User: The target is thioredoxin from a candidate division WOR-3 bacterium: MILYLFGNQNCDICKKILEKLRYYKENFNKDIEIIYFDTETPDGMAEACFYDVWDIPQVILMKDGKIIKRWQKTAPTFEELNQLWKS
The starting design is an antibody Fv: VH: EVQLLESGGGLVQPGGSLRLSCAASGITFSDIGLTYWVRQAPGKGLEWIGSIVGGSKSFTYYADSAKGRFTISRDNSKNTLYLQMNSLRAEDTAVYYCARLGGSGGKRFELWGQGTLVTVSS VL: DIQMTQSPSSLSASVGDRVTITCQASESINPERLAWYQQKPGKAPKLLIYRNDNLESGVPSRFSGSGSGTDFTLTISSLQPEDFATYYCQQDSTSSPLRLTFGGGTKVEIK

Co-folded model of the target and the binder:
């Protein structure tokens, strides 16, 4: 499973979400991968458009190359991530 | 209500220049989205020409066939995109479409204009 | 650059037939980057399927997409009179620079 986070450096909520996801990885599931897409870059903005990310922040959970769930302007709870990991 | 309208096509001599317009209604080009130009030569398939992506800050991309000759620009006051075509050749003869991928209220949409014909002939 | 090869280039089918159109990429691509378009004569292309297997709003459920690696298919489970058109696959790549590539098209004609 891979977590995509779409955001930029001028977004305080984006920074808080990234910190929360990193805390989850370190303390609950070191096998989860986190990929950050900066929408102030050409490639990050293109990725946002292709994944239908029209506002930031957005977290997307990917499993086996497919979108499983999205969170708009919020992060998944650790309980949600644990349940989705086991499925 | 929500639409894209291409204009500015016509007959032009080889080596000439032409500016195509893509005017939008019901959507705003300065919102985050991806807009692309696609052409189709008579009896042929679709060819991507270039794109503009983003919102207030945007980035442009071009196909090899367009690089150095074509430029995509945006006029927010007119809610219009332009394709400036220079050094035109016979193989640039095609219908030119603009298409917009965007989102509103969290829902994706993709719109196409009806196309405008460019004929490059001596 | 990634080349997209569609097959067949044309086919004839009857109403009610199951139709399968294939698209082969010159190298492995992310299925999330593959789309299918329908185009009728004199009209702009219409998006049918995005990110490999997601139906665009308003597209009938008889259309479906699948595939991975280099091989992708568009299936029409029961062909209808309004489905006679040309179909294009399209991929995009975010490996710099962004590029979009269309397949050569498959014309579906009435038998």
């Amino acid at each position: 499973m891979i977590l995509y986070l779409f955001g930029n450096q001028n977004c305080d909520i984006c920074k808080k979400i990234l910190e929360k996801l990193r805390y989850y990885k370190e303390n609950f599931n070191k096998d989860i991968e986190i990929i950050y897409f900066d929408t102030e870059t050409p490639d990050g903005m293109a990725e946002a458009c292709f994944y239908d990310v029209w506002d930031i922040p957005q977290v997307i959970l990917m499993k086996d190359g497919k979108i499983i769930k999205r969170w708009q302007k919020t992060a998944p709870t650790f309980e949600e991530l644990n349940q989705l990991w086991k499925s | 209500e929500v639409q894209l309208l291409e204009s500015g096509g016509g007959l032009v001599q080889p080596g000439g220049s032409l500016r195509l317009s893509c005017a939008a209604s019901g959507i705003t080009f300065s919102d985050i989205g991806l807009t692309y130009w696609v052409r189709q030569a008579p009896g042929k398939g679709l060819e991507w020409i270039g794109s503009i992506v983003g919102g207030s800050k945007s980035f442009t991309y071009y196909a090899d066939s367009a690089k150095g000759r074509f430029t995509i620009s945006r006029d927010n006051s007119k809610n219009t995109l332009y394709l400036q075509m220079n050094s035109l050749r016979a193989e640039d003869t095609a219908v030119y479409y603009c298409a917009r991928l965007g989102g509103s209220g969290g829902k994706r949409f993709e719109l196409w204009g009806q196309g405008t014909l460019v004929t490059v002939s001596s | 650059d990634i080349q997209m090869t569609q097959s067949p280039s044309s086919l004839s089918a009857s109403v009610g037939d199951r139709v399968t159109i294939t698209c082969q990429a010159s190298e492995s691509i992310n299925p999330e980057r593959l789309a299918w378009y329908q185009q009728k004569p004199g009209k702009a292309p219409k998006l049918l399927i995005y990110r490999n297997d997601n139906l665009e709003s308003g597209v009938p459920s008889r259309f479906s997409g699948s595939g991975s690696g280099t091989d992708f298919t568009l299936t029409i489970s029961s062909l209808q009179p309004e489905d006679f058109a040309t179909y294009y696959c399209q991929q995009d790549s975010t490996s710099s620079p962004l590029r979009l590539t269309f397949g050569g098209g498959t014309k579906v004609e009435i038998k």
How does it sit?

Model: Every structure and effect on binding here is a computed estimate, plausible but unmeasured. Numbering is sequential along each chain. HC and LC mark the binder's heavy and light chains, and unlabelled residues are the target's.

HC Leu34, LC Asp92 and LC Leu98 surround the target's helical Phe50, while HC Ile32, HC Val53 and HC Phe59 meet Met45. Salt bridges reach Glu40, Glu47, Asp52 and Lys66. Each mutant builds on the running best, initially this design.

User: What about HC Gly102 to Leu with HC Gly103 to Ser?

Model: The calculation disfavors it, so the start stays. Both CDR-H3 glycines only graze Trp54, yet the mutant cannot be placed reliably. The loop may need their flexibility or small size.

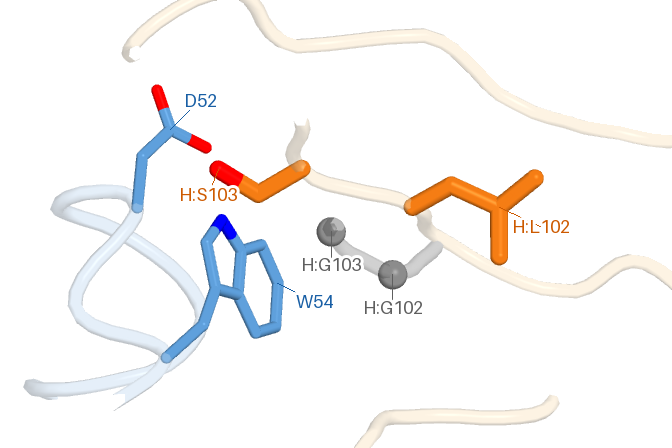
HC Gly102 to Leu and HC Gly103 to Ser on the earlier pose, with old side chains gray, new ones orange, and target Asp52 and Trp54 blue. These views use one predicted model apiece and draw its polar contacts as dashes; only those that persist from model to model count as bonds in the text.

User: HC Val53 to Leu with LC Asp92 to Tyr?

Model: This pair is favored and becomes the running best. HC Leu53 keeps Met45 and trades Cys49 for Pro42. LC position 92 still meets Phe50, whose ring probably suits an aromatic neighbor better than a carboxylate. Either mutation could be responsible.

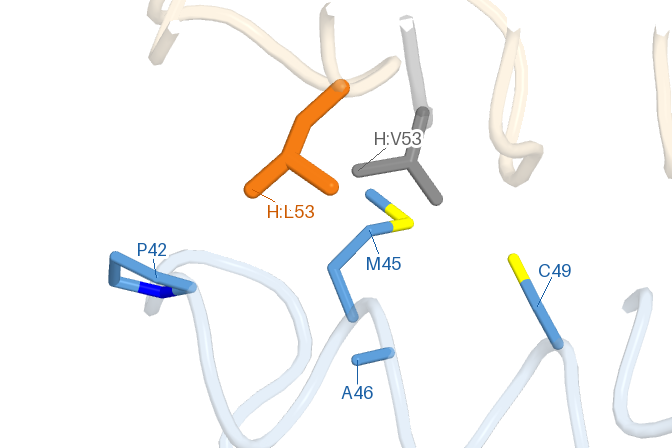
HC Val53 to Leu, with target Pro42, Met45 and Cys49.

User: HC Ser56 to Arg with HC Phe59 to Leu?

Model: Disfavored, and dropped. HC Ser56 hydrogen-bonds to Glu40, whereas arginine merely rests against it despite the opposite charge. HC Leu59 retains the Pro42 contact, so the lost bonds may be the cost.

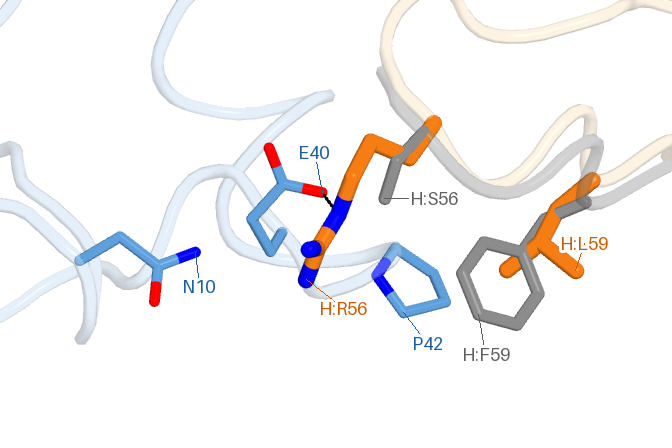
HC Ser56 to Arg and HC Phe59 to Leu, with target Glu40 and Pro42.

User: HC Gly103 to Ile with LC Arg51 to Thr?

Model: The calculation strongly disfavors this one. LC Arg51 bonds to the Phe50 backbone, lies against Tyr51 and pairs with Asp52, while HC Gly103 skims Trp54. The mutant has no dependable pose, perhaps because threonine falls short or isoleucine strains CDR-H3.

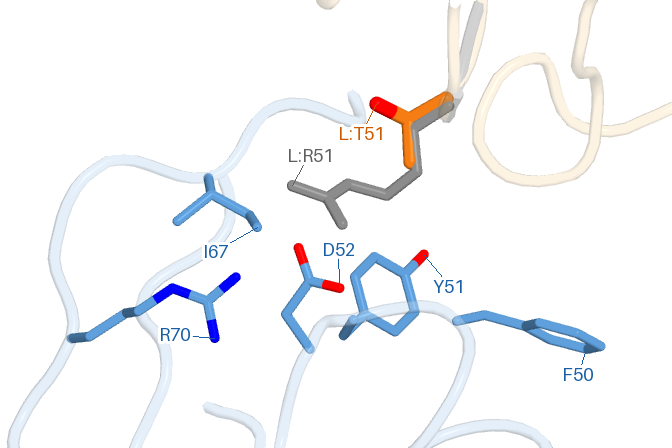
LC Arg51 to Thr on the earlier pose, with target Phe50, Tyr51 and Asp52.

User: HC Ile32 to Phe with LC Tyr92 to Met?

Model: It is about even, and the running best stands. HC Phe32 adds Thr39, Asp55 and Ile56 to the existing Met45 and Trp54 contacts, and LC Met92 still meets Phe50. Touching more of the target brings no net predicted gain here.

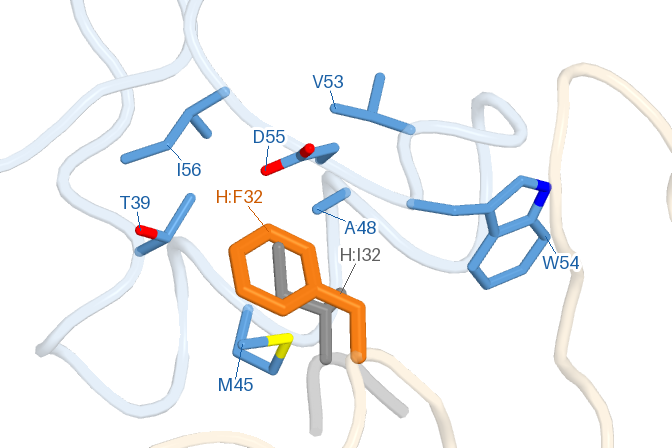
HC Ile32 to Phe, with target Thr39, Met45, Trp54, Asp55 and Ile56.

User: HC Ile32 to Lys with LC Glu32 to Ala?

Model: The calculation favors them, and both carry forward. HC Lys32 gives up packing against Met45 and only brushes Trp54, while LC Ala32 keeps Tyr51. Elsewhere, HC Leu101 switches from Trp54 to Phe50, LC Arg51 reaches Ile67, and LC Tyr92 hydrogen-bonds to Glu47. The benefit may lie in these indirect adjustments.

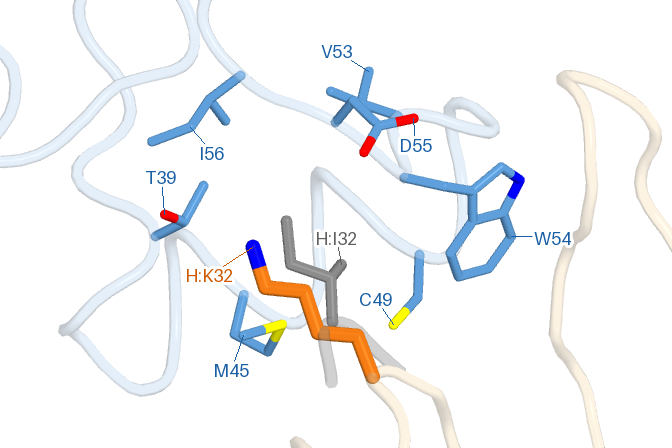
HC Ile32 to Lys, with target Met45 and Trp54.

User: HC Arg108 to Pro with LC Tyr92 to Phe?

Model: Essentially neutral, so neither is kept. Proline loses the salt bridge to Asp52, and phenylalanine keeps Phe50 but lacks the hydroxyl for Glu47. The pose shifts, bringing HC Leu34 and LC Pro97 against Ala46, which may compensate.

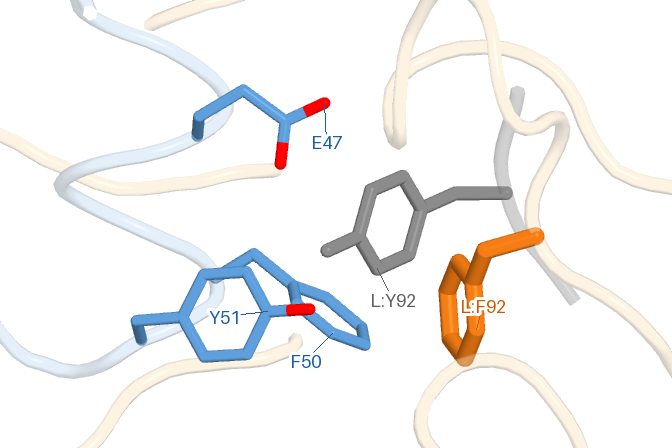
LC Tyr92 to Phe, with target Glu47 and Phe50.

User: LC Asn30 to Asp with LC Arg51 to Trp?

Model: This mutant is favored and takes over as the running best. LC Trp51 preserves the Phe50 backbone bond and the Tyr51 and Ile67 contacts, and packs against Asp52 in place of a salt bridge. It also removes a positive charge near Arg70, plausibly easing repulsion. LC position 30 moves from grazing Tyr4 and Tyr51 to resting on Gly65, and HC Tyr61 gains hydrogen bonds to Asp43 and the Pro42 backbone. The two mutations' shares cannot be separated.

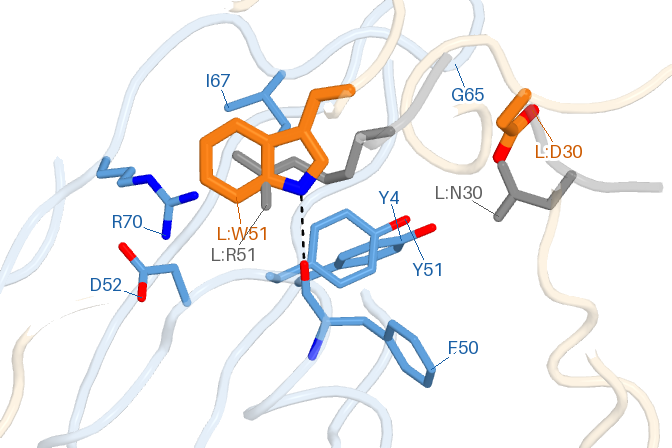
LC Asn30 to Asp and LC Arg51 to Trp, with target Tyr51, Asp52, Gly65 and Arg70.

User: LC Ala32 to Asn with LC Thr94 to Asn?

Model: The calculation is indifferent, and the running best holds. LC Asn32 keeps Tyr51 and a bond to the Gly65 backbone but leaves Ile67. LC Asn94 loses threonine's hydrogen bond to Glu47. New packing on Phe50 by LC Arg33 and LC Trp51 may offset this.

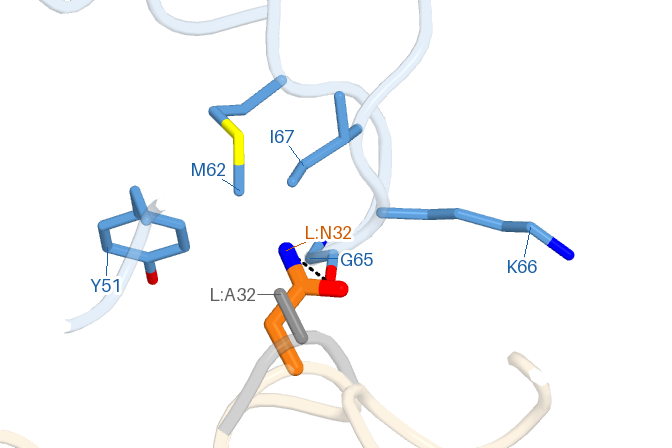
LC Ala32 to Asn, with target Tyr51, Gly65 and Ile67.

User: HC Gly102 to Val with LC Leu100 to Phe?

Model: Heavily disfavored. HC position 102 still just skims Trp54, and LC position 100 loses its faint touch on Phe50. Both HC Tyr61 hydrogen bonds disappear, as does the contact of LC Pro31 with Lys66, suggesting that added bulk disturbs the wider fit.

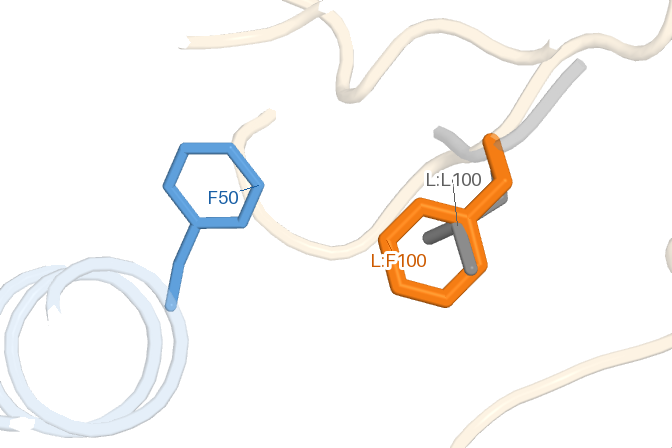
LC Leu100 to Phe, with target Phe50.

User: HC Gly54 to Lys with HC Arg108 to Phe?

Model: These are disfavored by a wide margin. Like the glycine, HC Lys54 hardly reaches Met45, while HC Phe108 swaps packing on Asp52 for a backbone hydrogen bond. Other bonds appear too, but HC Leu53 loses Pro42, HC Tyr61 loses Asp43 and HC Leu101 loses Cys49, which may outweigh them.

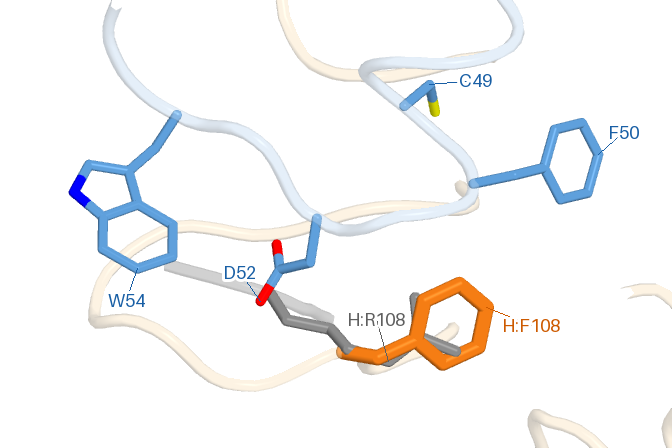
HC Arg108 to Phe, with target Asp52 and Trp54.

User: HC Phe59 to Tyr with LC Trp51 back to Arg?

Model: The calculation disfavors the pair. Either ring at HC position 59 meets Pro42. Salt bridges to Asp52 return from LC Arg51 and HC Arg108, but so does the like charge beside Arg70, and contacts with Asp43, Gly65 and Lys66 are lost. The bridges apparently do not repay that.

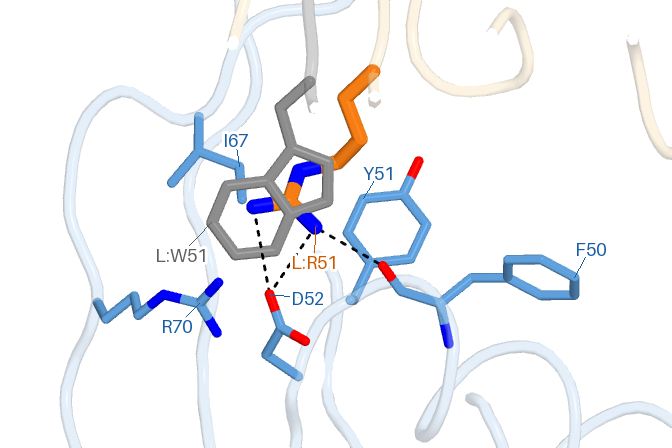
LC Trp51 to Arg, with target Asp52 and Arg70.

User: HC Leu53 to Ile with LC Tyr92 to Phe?

Model: It comes out disfavored. HC Ile53 holds Met45 and Ala46 but misses Pro42, and HC Tyr61 loses its bond there. LC Phe92 still meets Phe50. That mutation also appears in an earlier neutral pair, so isoleucine's branching is the likelier, though unproven, cause.

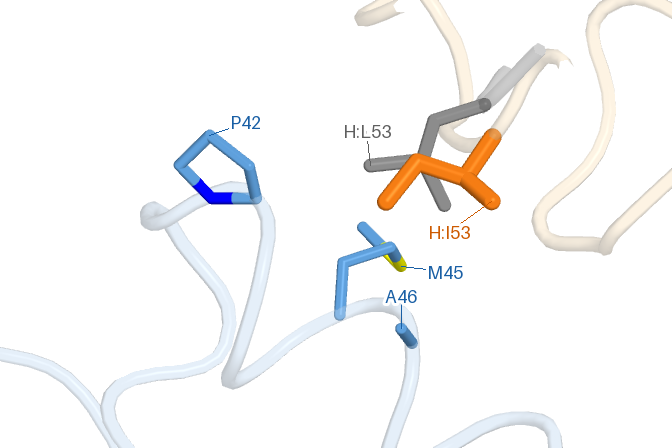
HC Leu53 to Ile, with target Pro42, Met45 and Ala46.

User: HC Gly33 to Asn with LC Pro31 to Phe?

Model: The calculation sharply disfavors it. In the running best, HC Gly33 brushes Cys49 and LC Pro31 lies against Gly65 and Lys66, but the mutant's placement is uncertain. Glycine and proline often set loop shape, so either loss could matter.

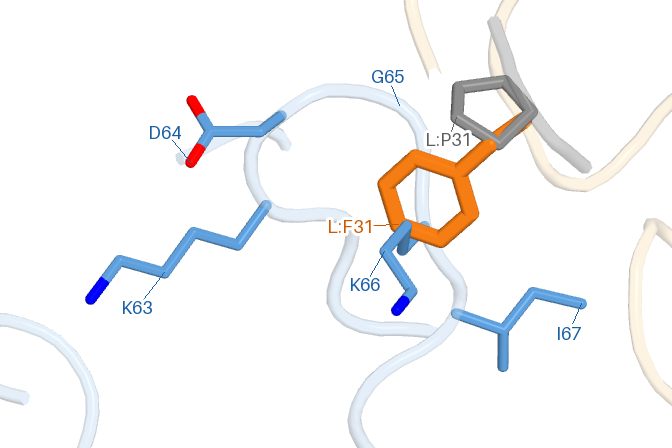
LC Pro31 to Phe on the earlier pose, with target Gly65 and Lys66.

User: LC Trp51 to Gln with LC Asp53 to Trp?

Model: Disfavored, and not kept. LC Gln51 retains the Phe50 backbone bond but sheds packing on Tyr51, Asp52 and Ile67. LC position 53, previously without a steady partner, now meets Gly65 and Lys66, while LC Asp30 loses the former and LC Pro31 the latter. The new ring seems to displace existing contacts.

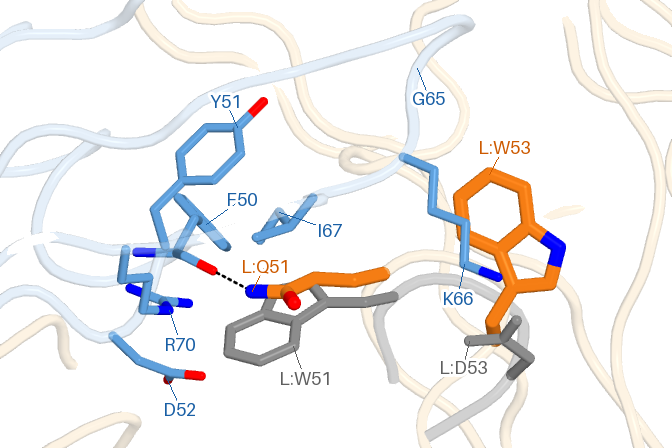
LC Trp51 to Gln and LC Asp53 to Trp, with target Tyr51, Gly65, Lys66 and Ile67.

User: Which design is best overall?

Model: The one carrying HC Lys32, HC Leu53, LC Asp30, LC Ala32, LC Trp51 and LC Tyr92. The calculation favors it greatly over the start, with moderate confidence in its interface. Its sequence is: VH: EVQLLESGGGLVQPGGSLRLSCAASGITFSDKGLTYWVRQAPGKGLEWIGSILGGSKSFTYYADSAKGRFTISRDNSKNTLYLQMNSLRAEDTAVYYCARLGGSGGKRFELWGQGTLVTVSS VL: DIQMTQSPSSLSASVGDRVTITCQASESIDPARLAWYQQKPGKAPKLLIYWNDNLESGVPSRFSGSGSGTDFTLTISSLQPEDFATYYCQQYSTSSPLRLTFGGGTKVEIK

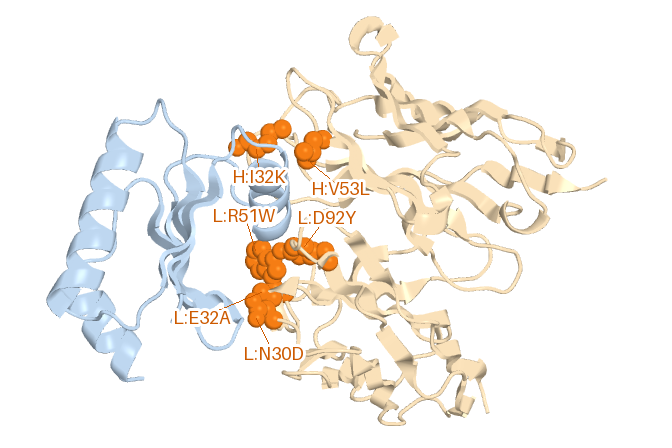
The final complex, with the target pale blue, the binder pale orange and mutated side chains as orange spheres.

User: What does this target want from a binder?

Model: The predictions favor hydrophobic cover over its helical face: HC Leu34, HC Leu101, LC Leu98 and a large uncharged residue such as LC Tyr92 around Phe50, with HC Leu53 spanning Pro42, Met45 and Ala46. They favor a broad neutral ring, LC Trp51, across Tyr51, Asp52 and Ile67, and compact residues at LC positions 30 to 32 beside Gly65.

Polar partners complete the modelled interface. HC Tyr61 bonds to Asp43 and the Pro42 backbone, and LC Arg33 and LC Thr94 engage Glu47. In the final model, HC Lys32 lies along Met45 and Trp54 and bonds to the latter's backbone.

Because the mutations come in pairs, the cautions are inferences. The predictions argue against positive charge near Arg70, losing the packing at LC position 51 and, most consistently, replacing the heavy-chain loop glycines, however little they touch the target.